Mutations in a minibinder designed against a PINc nucleotide binding protein

The target is the PINc nucleotide binding protein of Fervidicoccus fontis.

Target sequence: MGDLEVIKNIYVVLDTNFLFMHLRKFDVFEEISSLINYKPEFICLESVLNELEKLERKNRKNDNEIKKRIGLIKEKCELQKSNYFSADKDILEIALNLTEKGIVIVATNDRELRRKLRQIGIKSIYYRESENSLETDFEFWL

Starting binder sequence: PPSEEEFEEIKRQFRETLRSIQGQGKDAQVAAAQARHAQLSQEFSEDQVVELLQILRAHLIALRQ

The two are predicted to dock like this:
């Protein structure tokens, strides 16, 4: 009755390359939230987080900043189980399924994954190195 | 991954499955379609996964009419 204008949730699914960027460059959670001017629900694959933790352990630097950034992933992301050997297949399936719950955006720098996302109607966020900024393949007017 | 002929039959069966659950509530239909797709798609190529997801997307759009 009075809820016809209810704003749907925004879901951002983070690809592996965005999580690596989070470890190496900047806080992707803060930058994405600023870009879209909204605090989305972040979705990460459990298998990707496990891989990041394994790589951090192998690099032997007990770098407190890297540990803090991995901790932020655990804090900010709702973890999703992996069903495939390929993370890209998991991201494609998860993103389409989430469209029934709200607006879905996939954060990825992989051009082939972005092409496949477009084939199933999913928008993306990517990092543009020349501008040192996040960009979208869609317009935000919110 | 399945051959082209095998995959055409898989797509036909997937469409039939989506039609068979069309009368259920929206959340149940999505969950059943997701479970069926995941069960079938373990060995599929990425392009084959995209084709199945395009079929699912078309089904979900049709439900919103």
């Amino acid at each position: 009755m009075g809820d016809l204008e209810v704003i749907k949730n925004i879901y951002v699914v983070l690809d592996t390359n965005f999580l690596f960027m989070h470890l190496r460059k900047f806080d992707v959670f803060e930058e994405i939230s600023s870009l879209i001017n909204y605090k989305p629900e972040f979705i990460c694959l459990e298998s990707v987080l496990n891989e990041l933790e394994k790589l951090e352990r192998k690099n032997r630097k007990n770098d407190n900043e890297i540990k803090k950034r991995i901790g932020l992933i655990k804090e900010k992301c709702e973890l999703q189980k992996s069903n495939y050997f390929s993370a890209d297949k998991d991201i494609l399936e998860i993103a389409l399924n989430l469209t029934e719950k709200g607006i879905v955006i996939v954060a990825t720098n992989d051009r082939e994954l972005r092409r496949k996302l477009r084939q199933i109607g999913i928008k993306s966020i990517y990092y543009r190195e020349s501008e040192n900024s996040l960009e979208t393949d869609f317009e935000f007017w919110l | 991954p399945p051959s082209e002929e095998e995959f055409e039959e898989i797509k036909r069966q997937f469409r039939e499955t989506l039609r068979s659950i069309q009368g259920q509530g929206k959340d149940a239909q999505v969950a059943a379609a997701q479970a069926r797709h995941a069960q079938l798609s373990q060995e599929f190529s990425e392009d084959q996964v995209v084709e199945l997801l395009q079929i699912l997307r078309a089904h979900l759009i049709a439900l919103r009419q």

All structures and effects described here are computed, and none rests on a binding measurement.

The first variant makes two mutations in the starting binder, which serves as the template, the best design so far. S41→D replaces a helix 2 serine that rests against target Y84. E46→D shortens a helix 3 glutamate that hydrogen bonds to target S86, lies against K89, forms a salt bridge with K116 and sits near the like-charged D88. The result is a large predicted loss, and the binder can no longer be placed reliably. A charge beside the tyrosine ring or a shorter reach at position 46 could be responsible. The template is unchanged.

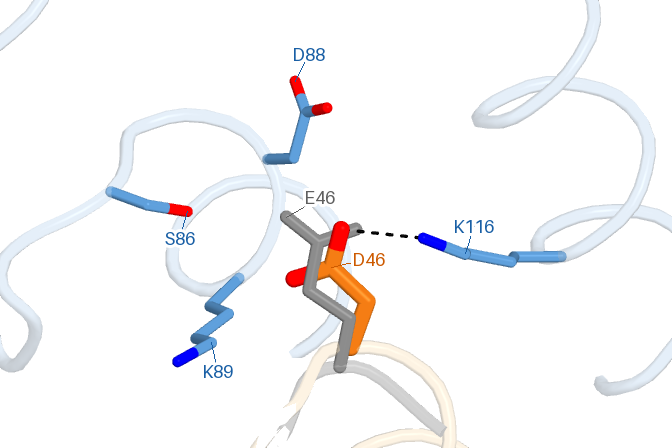
Binder E46→D near target S86, D88, K89 and K116, with the old side chain in gray, the new one in orange and target residues in blue. In every panel, a dashed line is a polar contact in that particular model; a bond that most other predictions lack is treated as absent in the text.

S41→A alone removes the hydroxyl from the binder serine that touches target Y84. This variant comes out far ahead in the prediction and becomes the template. A41 still meets Y84, binder Q42 joins it there, and binder E46 settles against target D88, although binder Q34 loses its hydrogen bond to target N97. A small nonpolar group probably suits the ring better than a hydroxyl, and alanine also favors a helix.

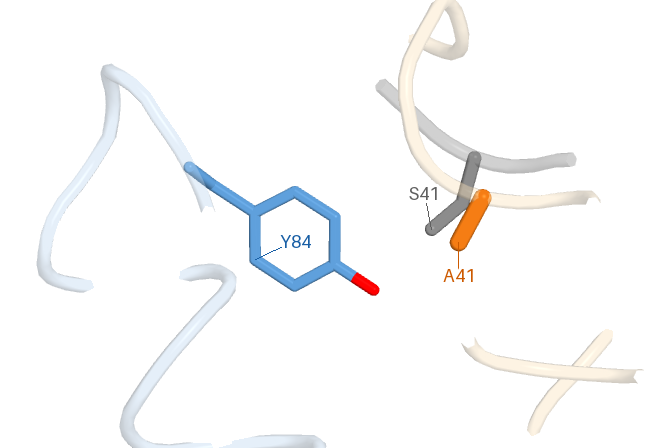
Binder S41→A beside target Y84.

I21→L alters a binder loop residue with no lasting target contact, and L60→R replaces a helix 3 leucine that lies against target E100. Together they are expected to hurt badly and are not kept. L21 stays clear of the target, while R60 forms a salt bridge with E100 and hydrogen bonds to N97 and the L96 backbone. Elsewhere, binder V30, H37 and E46 lose contacts with target E100, E93 and D88, respectively, which may outweigh the new bonds.

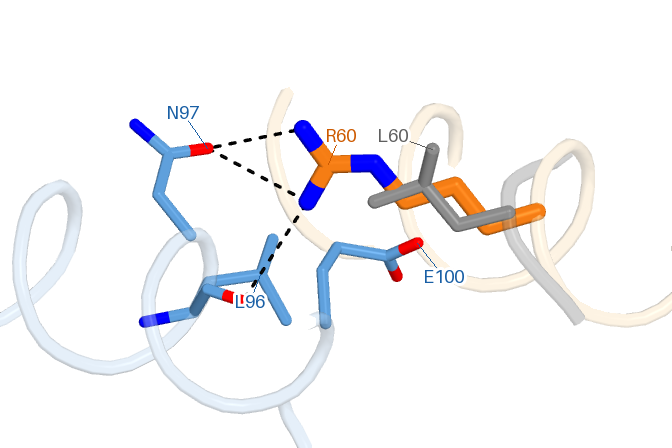
Binder L60→R with target L96, N97 and E100.

The next variant carries only L60→R, at the same binder leucine beside target E100. It falls far behind the template in the prediction, so the arginine is enough to cause a loss without I21→L. R60 makes the same polar bonds, and binder V30, H37 and E46 again give up contacts. Accommodating a large charged group here may disturb how the helices sit, so even an opposite charge on the target does not guarantee a gain.

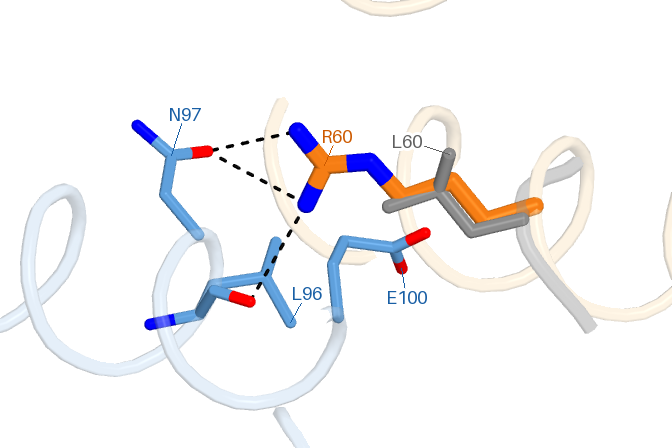
Binder L60→R, as a single mutation, near target L96, N97 and E100.

L56→R and R57→V change neighbors in binder helix 3. L56 touches target L96, while R57 lies across L96 and I120 and hydrogen bonds to the I120 backbone. The pair is predicted to be harmful and is dropped. R56 stays on L96 and adds a hydrogen bond to target N97. V57 keeps the nonpolar contacts but cannot make the backbone bond, and binder H37, Q42 and E46 also lose contacts. The missing bond and the new charge beside L96 are both plausible causes.

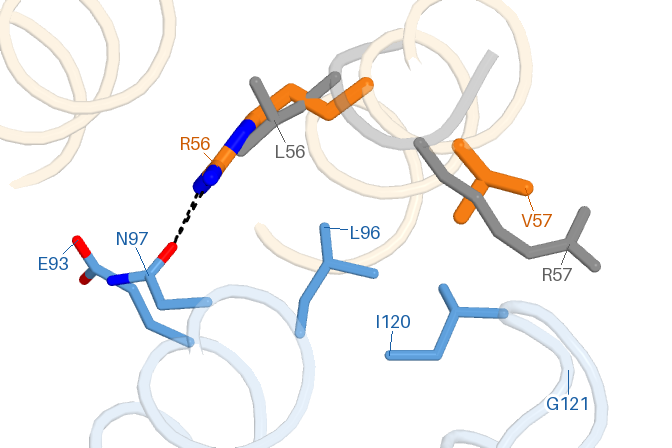
Binder L56→R and R57→V among target E93, L96, N97, I120 and G121.

Also in helix 3, Q54→R replaces a binder glutamine that hydrogen bonds to the backbone of target Q119, and R64→Q replaces an arginine paired with target E100. A large predicted loss follows, with no dependable binding position, and the template stays. Arginine at 54 may fit poorly near target R115 and K116, which are also positive, but the effects of the two mutations cannot be separated.

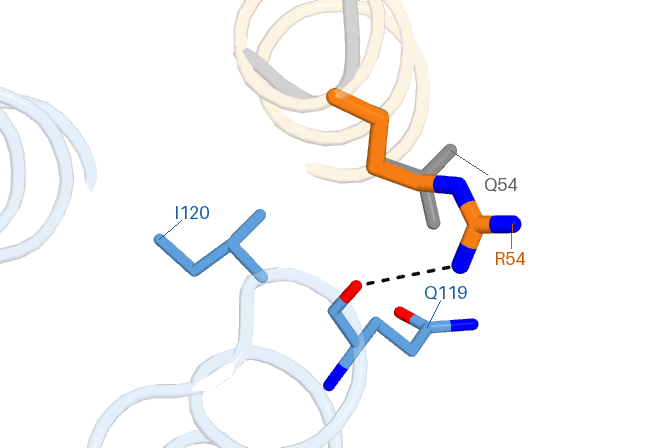
Binder Q54→R beside target Q119 and I120.

F44→Q changes a residue in the binder loop between helices 2 and 3 that makes a backbone hydrogen bond with target K89. R57→W replaces the binder arginine on target L96 and I120. The combination comes out far behind in the prediction and is set aside, with the arrangement of the complex left uncertain. Tryptophan may be too rigid to copy the arginine's reach to the I120 backbone, and removing the phenylalanine could loosen the binder's own fold.

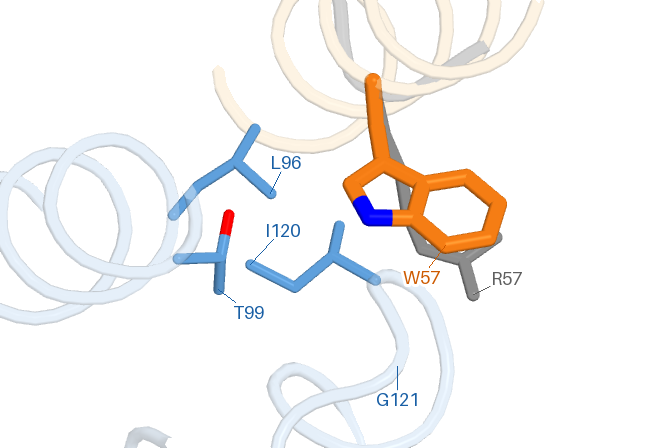
Binder R57→W near target L96, T99, I120 and G121, with the variant laid onto the template's pose.

E46→L replaces the binder glutamate bonded to target S86 and K116, and L53→F enlarges a helix 3 leucine nestled among target L92, E93, L96 and I120. These mutations are predicted to be very harmful, and neither is retained. No convincing complex emerges. Leucine cannot make the glutamate's polar bonds, and an aromatic ring may crowd the patch that L53 fills.

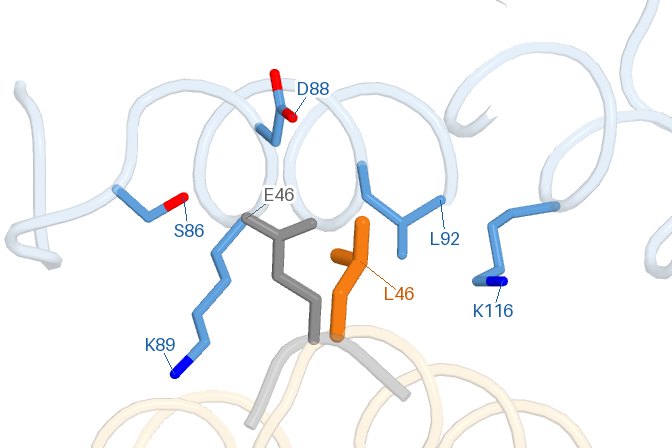
Binder E46→L among target S86, D88, K89, L92 and K116.

L60→V and R64→E alter two residues near the end of binder helix 3, one resting on target E100 and the other forming a salt bridge with it. The predicted loss is large, the binder has no settled position, and the template stands. Repulsion between E64 and E100 is a likely contributor, though valine is also shorter than leucine and less suited to a helix.

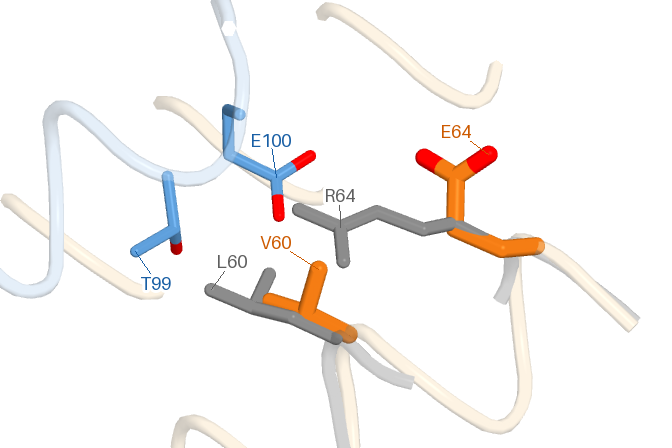
Binder L60→V and R64→E near target T99 and E100, with the variant laid onto the template's pose.

V30→A trims a binder helix 2 valine that touches target E100, and R57→A cuts back the arginine on target L96 and I120. This variant is expected to hurt severely and is discarded. Its placement on the target is unreliable. Alanine at 57 can neither cover the nonpolar patch nor bond to the I120 backbone, which probably matters, although V30→A may contribute.

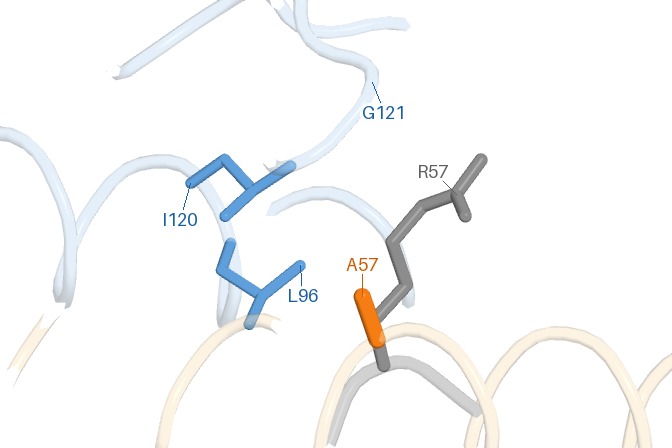
Binder R57→A near target L96, I120 and G121.

In binder helix 2, Q34→Y replaces a glutamine lying against target N97, and A38→G replaces an alanine that only grazes target Y84 and E93. The variant trails the template by a wide margin in the prediction and is not kept. Y34 meets target E93 instead of N97, G38 has no stable contact, and binder V30 leaves target E100. The bulky ring may displace the helix, and glycine may destabilize it.

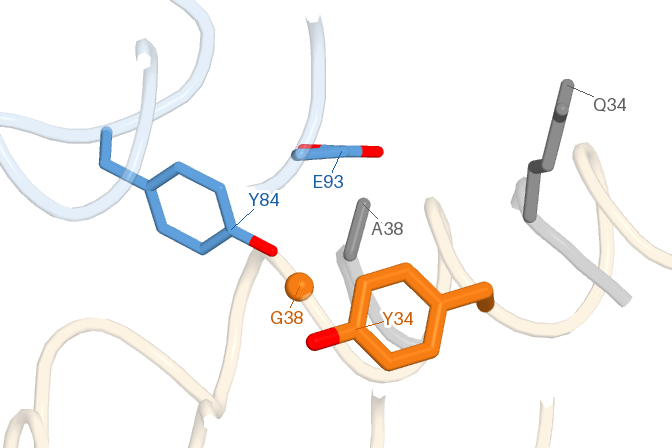
Binder Q34→Y and A38→G near target Y84 and E93, with the template binder laid onto the new pose.

V30→R replaces the binder valine on target E100, while E46→D shortens the glutamate that engages target S86, D88, K89 and K116. The outcome is a large predicted loss, so the template remains. R30 gains a salt bridge with E100, D46 keeps its bonds to S86 and K116, and binder Q34 regains its hydrogen bond to target N97. However, D46 no longer presses against D88, and binder H37 and L53 lose packing against target E93. These modest shifts do not clearly explain so large an effect.

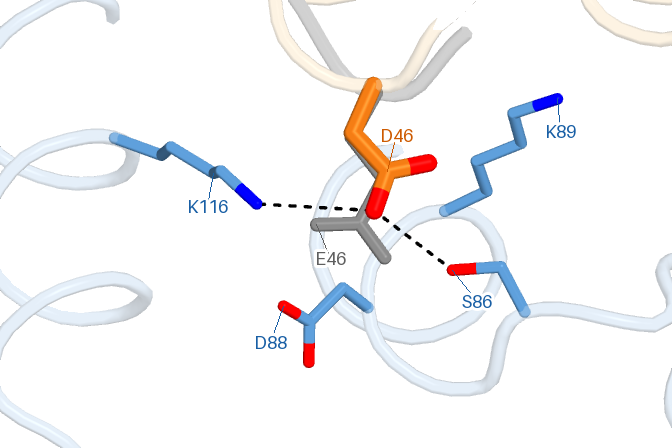
Binder E46→D with target S86, D88, K89 and K116.

Q42→E puts a negative charge on the binder helix 2 residue that rests on target Y84. On its own it is predicted to be strongly harmful, and it is dropped. E42 only brushes target N83, Y84, F85 and K89. Binder V30 loses target E100, although binder Q34 and E46 gain contacts with N97 and K116. Since the two side chains are nearly the same shape, the likely cost is a carboxylate, which prefers water, placed beside an aromatic ring.

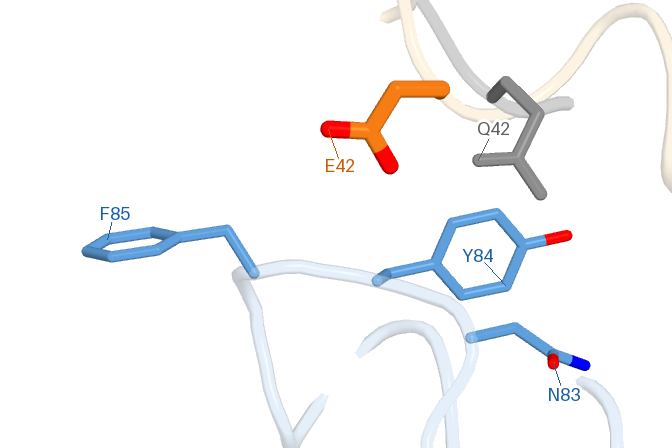
Binder Q42→E near target N83, Y84 and F85.

F7→L changes a binder helix 1 residue that makes no regular target contact, and A38→S adds a hydroxyl to the alanine at the edge of target Y84 and E93. The pair is expected to help and becomes the new template. L7 remains away from the target, and S38 only skims N83, Y84 and E93. Binder E46 gains packing against target K116, while binder H37 and Q42 lose theirs against E93 and Y84. The contacts do not account for the gain, and neither mutation can be credited alone.

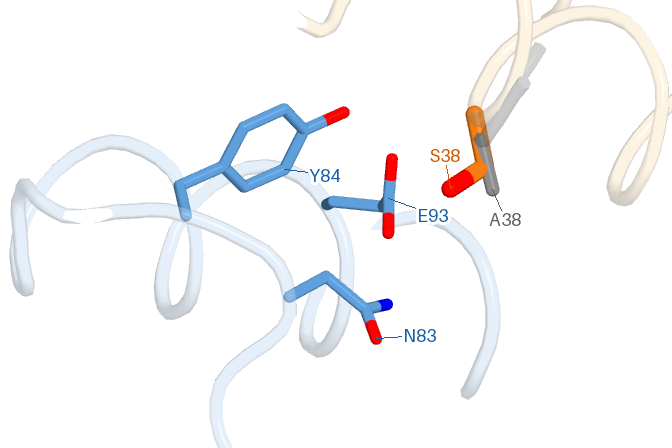
Binder A38→S near target N83, Y84 and E93.

R57→H is a single change to the binder arginine that covers target L96 and I120 and bonds to the I120 backbone. It brings a large predicted loss, leaves the docking in doubt and is not carried forward. Histidine is probably too short to provide both the packing and the hydrogen bond. This agrees with the losses in the variants containing valine, tryptophan or alanine here, and it isolates the position's importance.

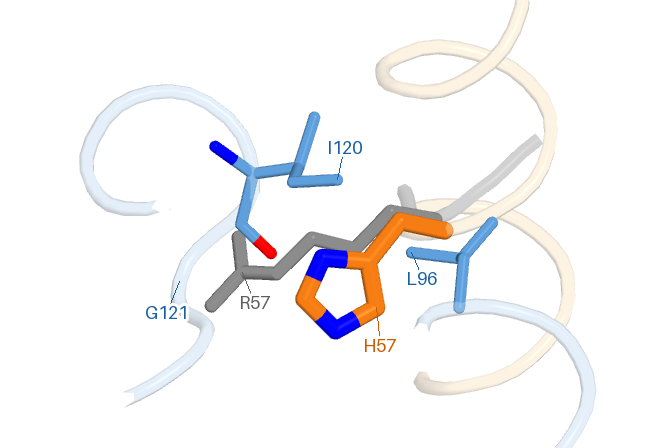
Binder R57→H near target L96, I120 and G121.

E46→D, at the binder glutamate between target S86 and K116, is next combined with L53→F, at the leucine among target L92, E93, L96 and I120. The variant comes out well behind in the prediction, a large loss that leaves the template in place. D46 keeps the S86 hydrogen bond and stays near the like-charged D88, but loses the K116 salt bridge. F53 and binder R57 both lose I120, while binder A41 and Q42 gain contacts with target K89, N83 and Y84. This suggests that the binder shifts away from the K116 and I120 side of the site.

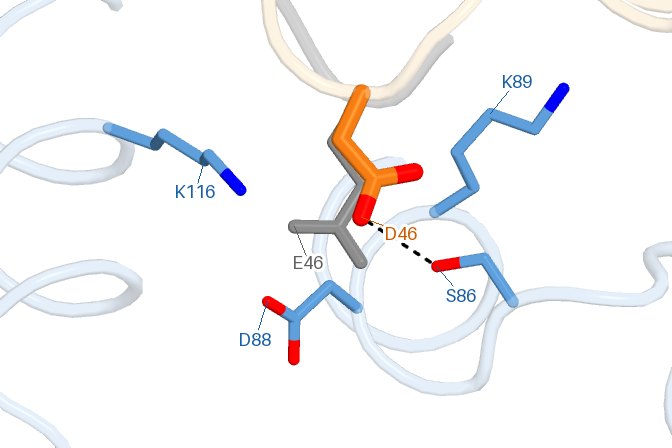
Binder E46→D beside target S86, D88, K89 and K116.

V30→I and L60→I make conservative changes to two binder residues that lie against target E100. They are predicted to be harmless but offer no clear gain, so the template is retained. I30 still rests on E100, whereas I60 makes only glancing contact. This edge of the interface appears to tolerate some reshaping of its nonpolar side chains.

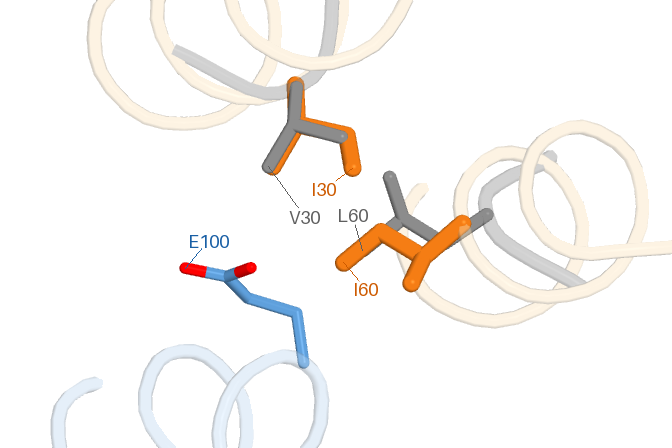
Binder V30→I and L60→I beside target E100.

L60→M replaces the binder leucine on target E100, and R64→A removes the arginine that pairs with the same glutamate. The prediction is essentially unchanged, as is the template. M60 maintains the packing, and A64 falls out of contact. The salt bridge therefore seems dispensable, at least alongside M60, perhaps because it is exposed to water at the helix end. Its removal alone is unlikely to explain the earlier losses with Q64 and E64.

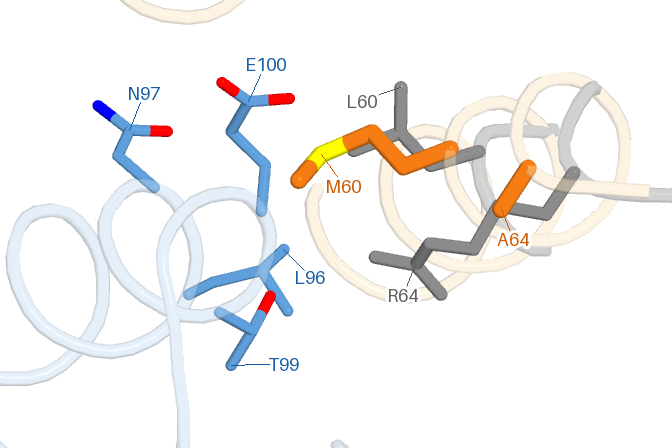
Binder L60→M and R64→A near target L96, N97, T99 and E100.

H37→A removes a binder helix 2 histidine that hydrogen bonds to target E93, and V49→M lengthens a helix 3 valine that touches target K89. The result is a predicted gain, and both are kept. A37 makes no persistent contact, but M49 reaches target Y84 and E93 as well as K89, and binder S38 now hydrogen bonds to Y84 and E93. Binder V50 and L53 lose contact with target L92 and E93, respectively. The methionine may fill spare space while the smaller alanine lets S38 approach, though their shares are unresolved.

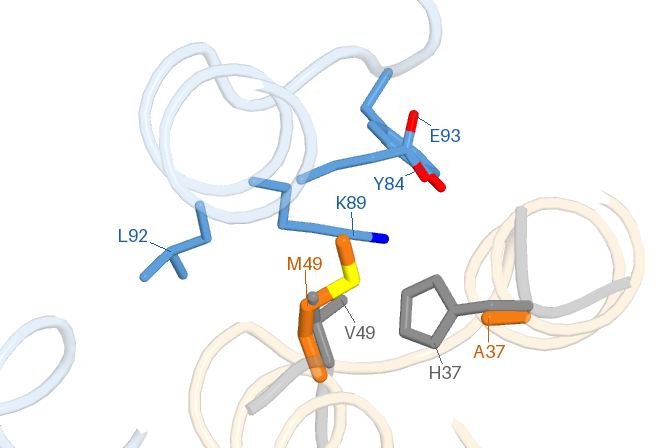
Binder V49→M and H37→A among target Y84, K89, L92 and E93.

This last variant is the best overall. It carries F7→L, H37→A, A38→S, S41→A and V49→M, has a confidently modelled interface, and comes out far ahead of the starting binder in the prediction.

Final binder sequence: PPSEEELEEIKRQFRETLRSIQGQGKDAQVAAAQARASQLAQEFSEDQMVELLQILRAHLIALRQ

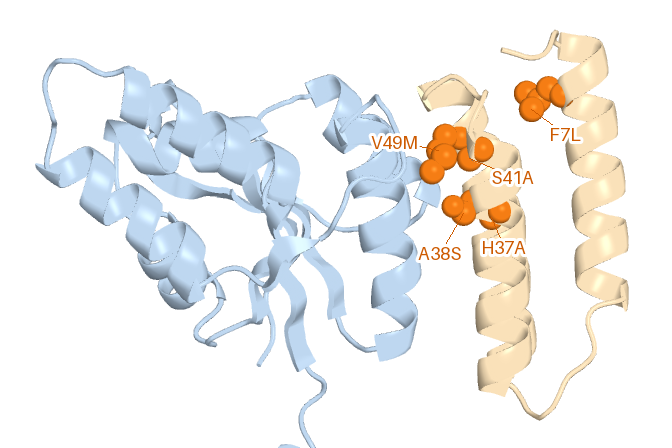
The final complex, with the target in pale blue, the binder in pale orange and the side chains that differ from the start as orange spheres.

The predictions favor a binder whose helix 3 covers target L92, L96 and I120 with L53, L56 and the long side chain of R57, which also bonds to the I120 backbone. Binder Q54 bonds to the Q119 backbone, and a full-length glutamate at 46 links target S86 and K116. Every variant altering binder position 46, 53, 54, 56 or 57 falls behind, although only 57 is tested alone. Around target Y84, K89 and E93, the favored binder residues are alanine at 41, neutral glutamine at 42 and, in combination, A37, S38 and M49. Beside target E100, medium-sized nonpolar residues suit binder positions 30 and 60, and the R64 salt bridge appears optional. The predictions argue against a negative charge at 42, arginine at 60 and replacement of R57, and less directly against acids at 41 or 64, aspartate at 46, arginine at 30 and an aromatic ring at 53.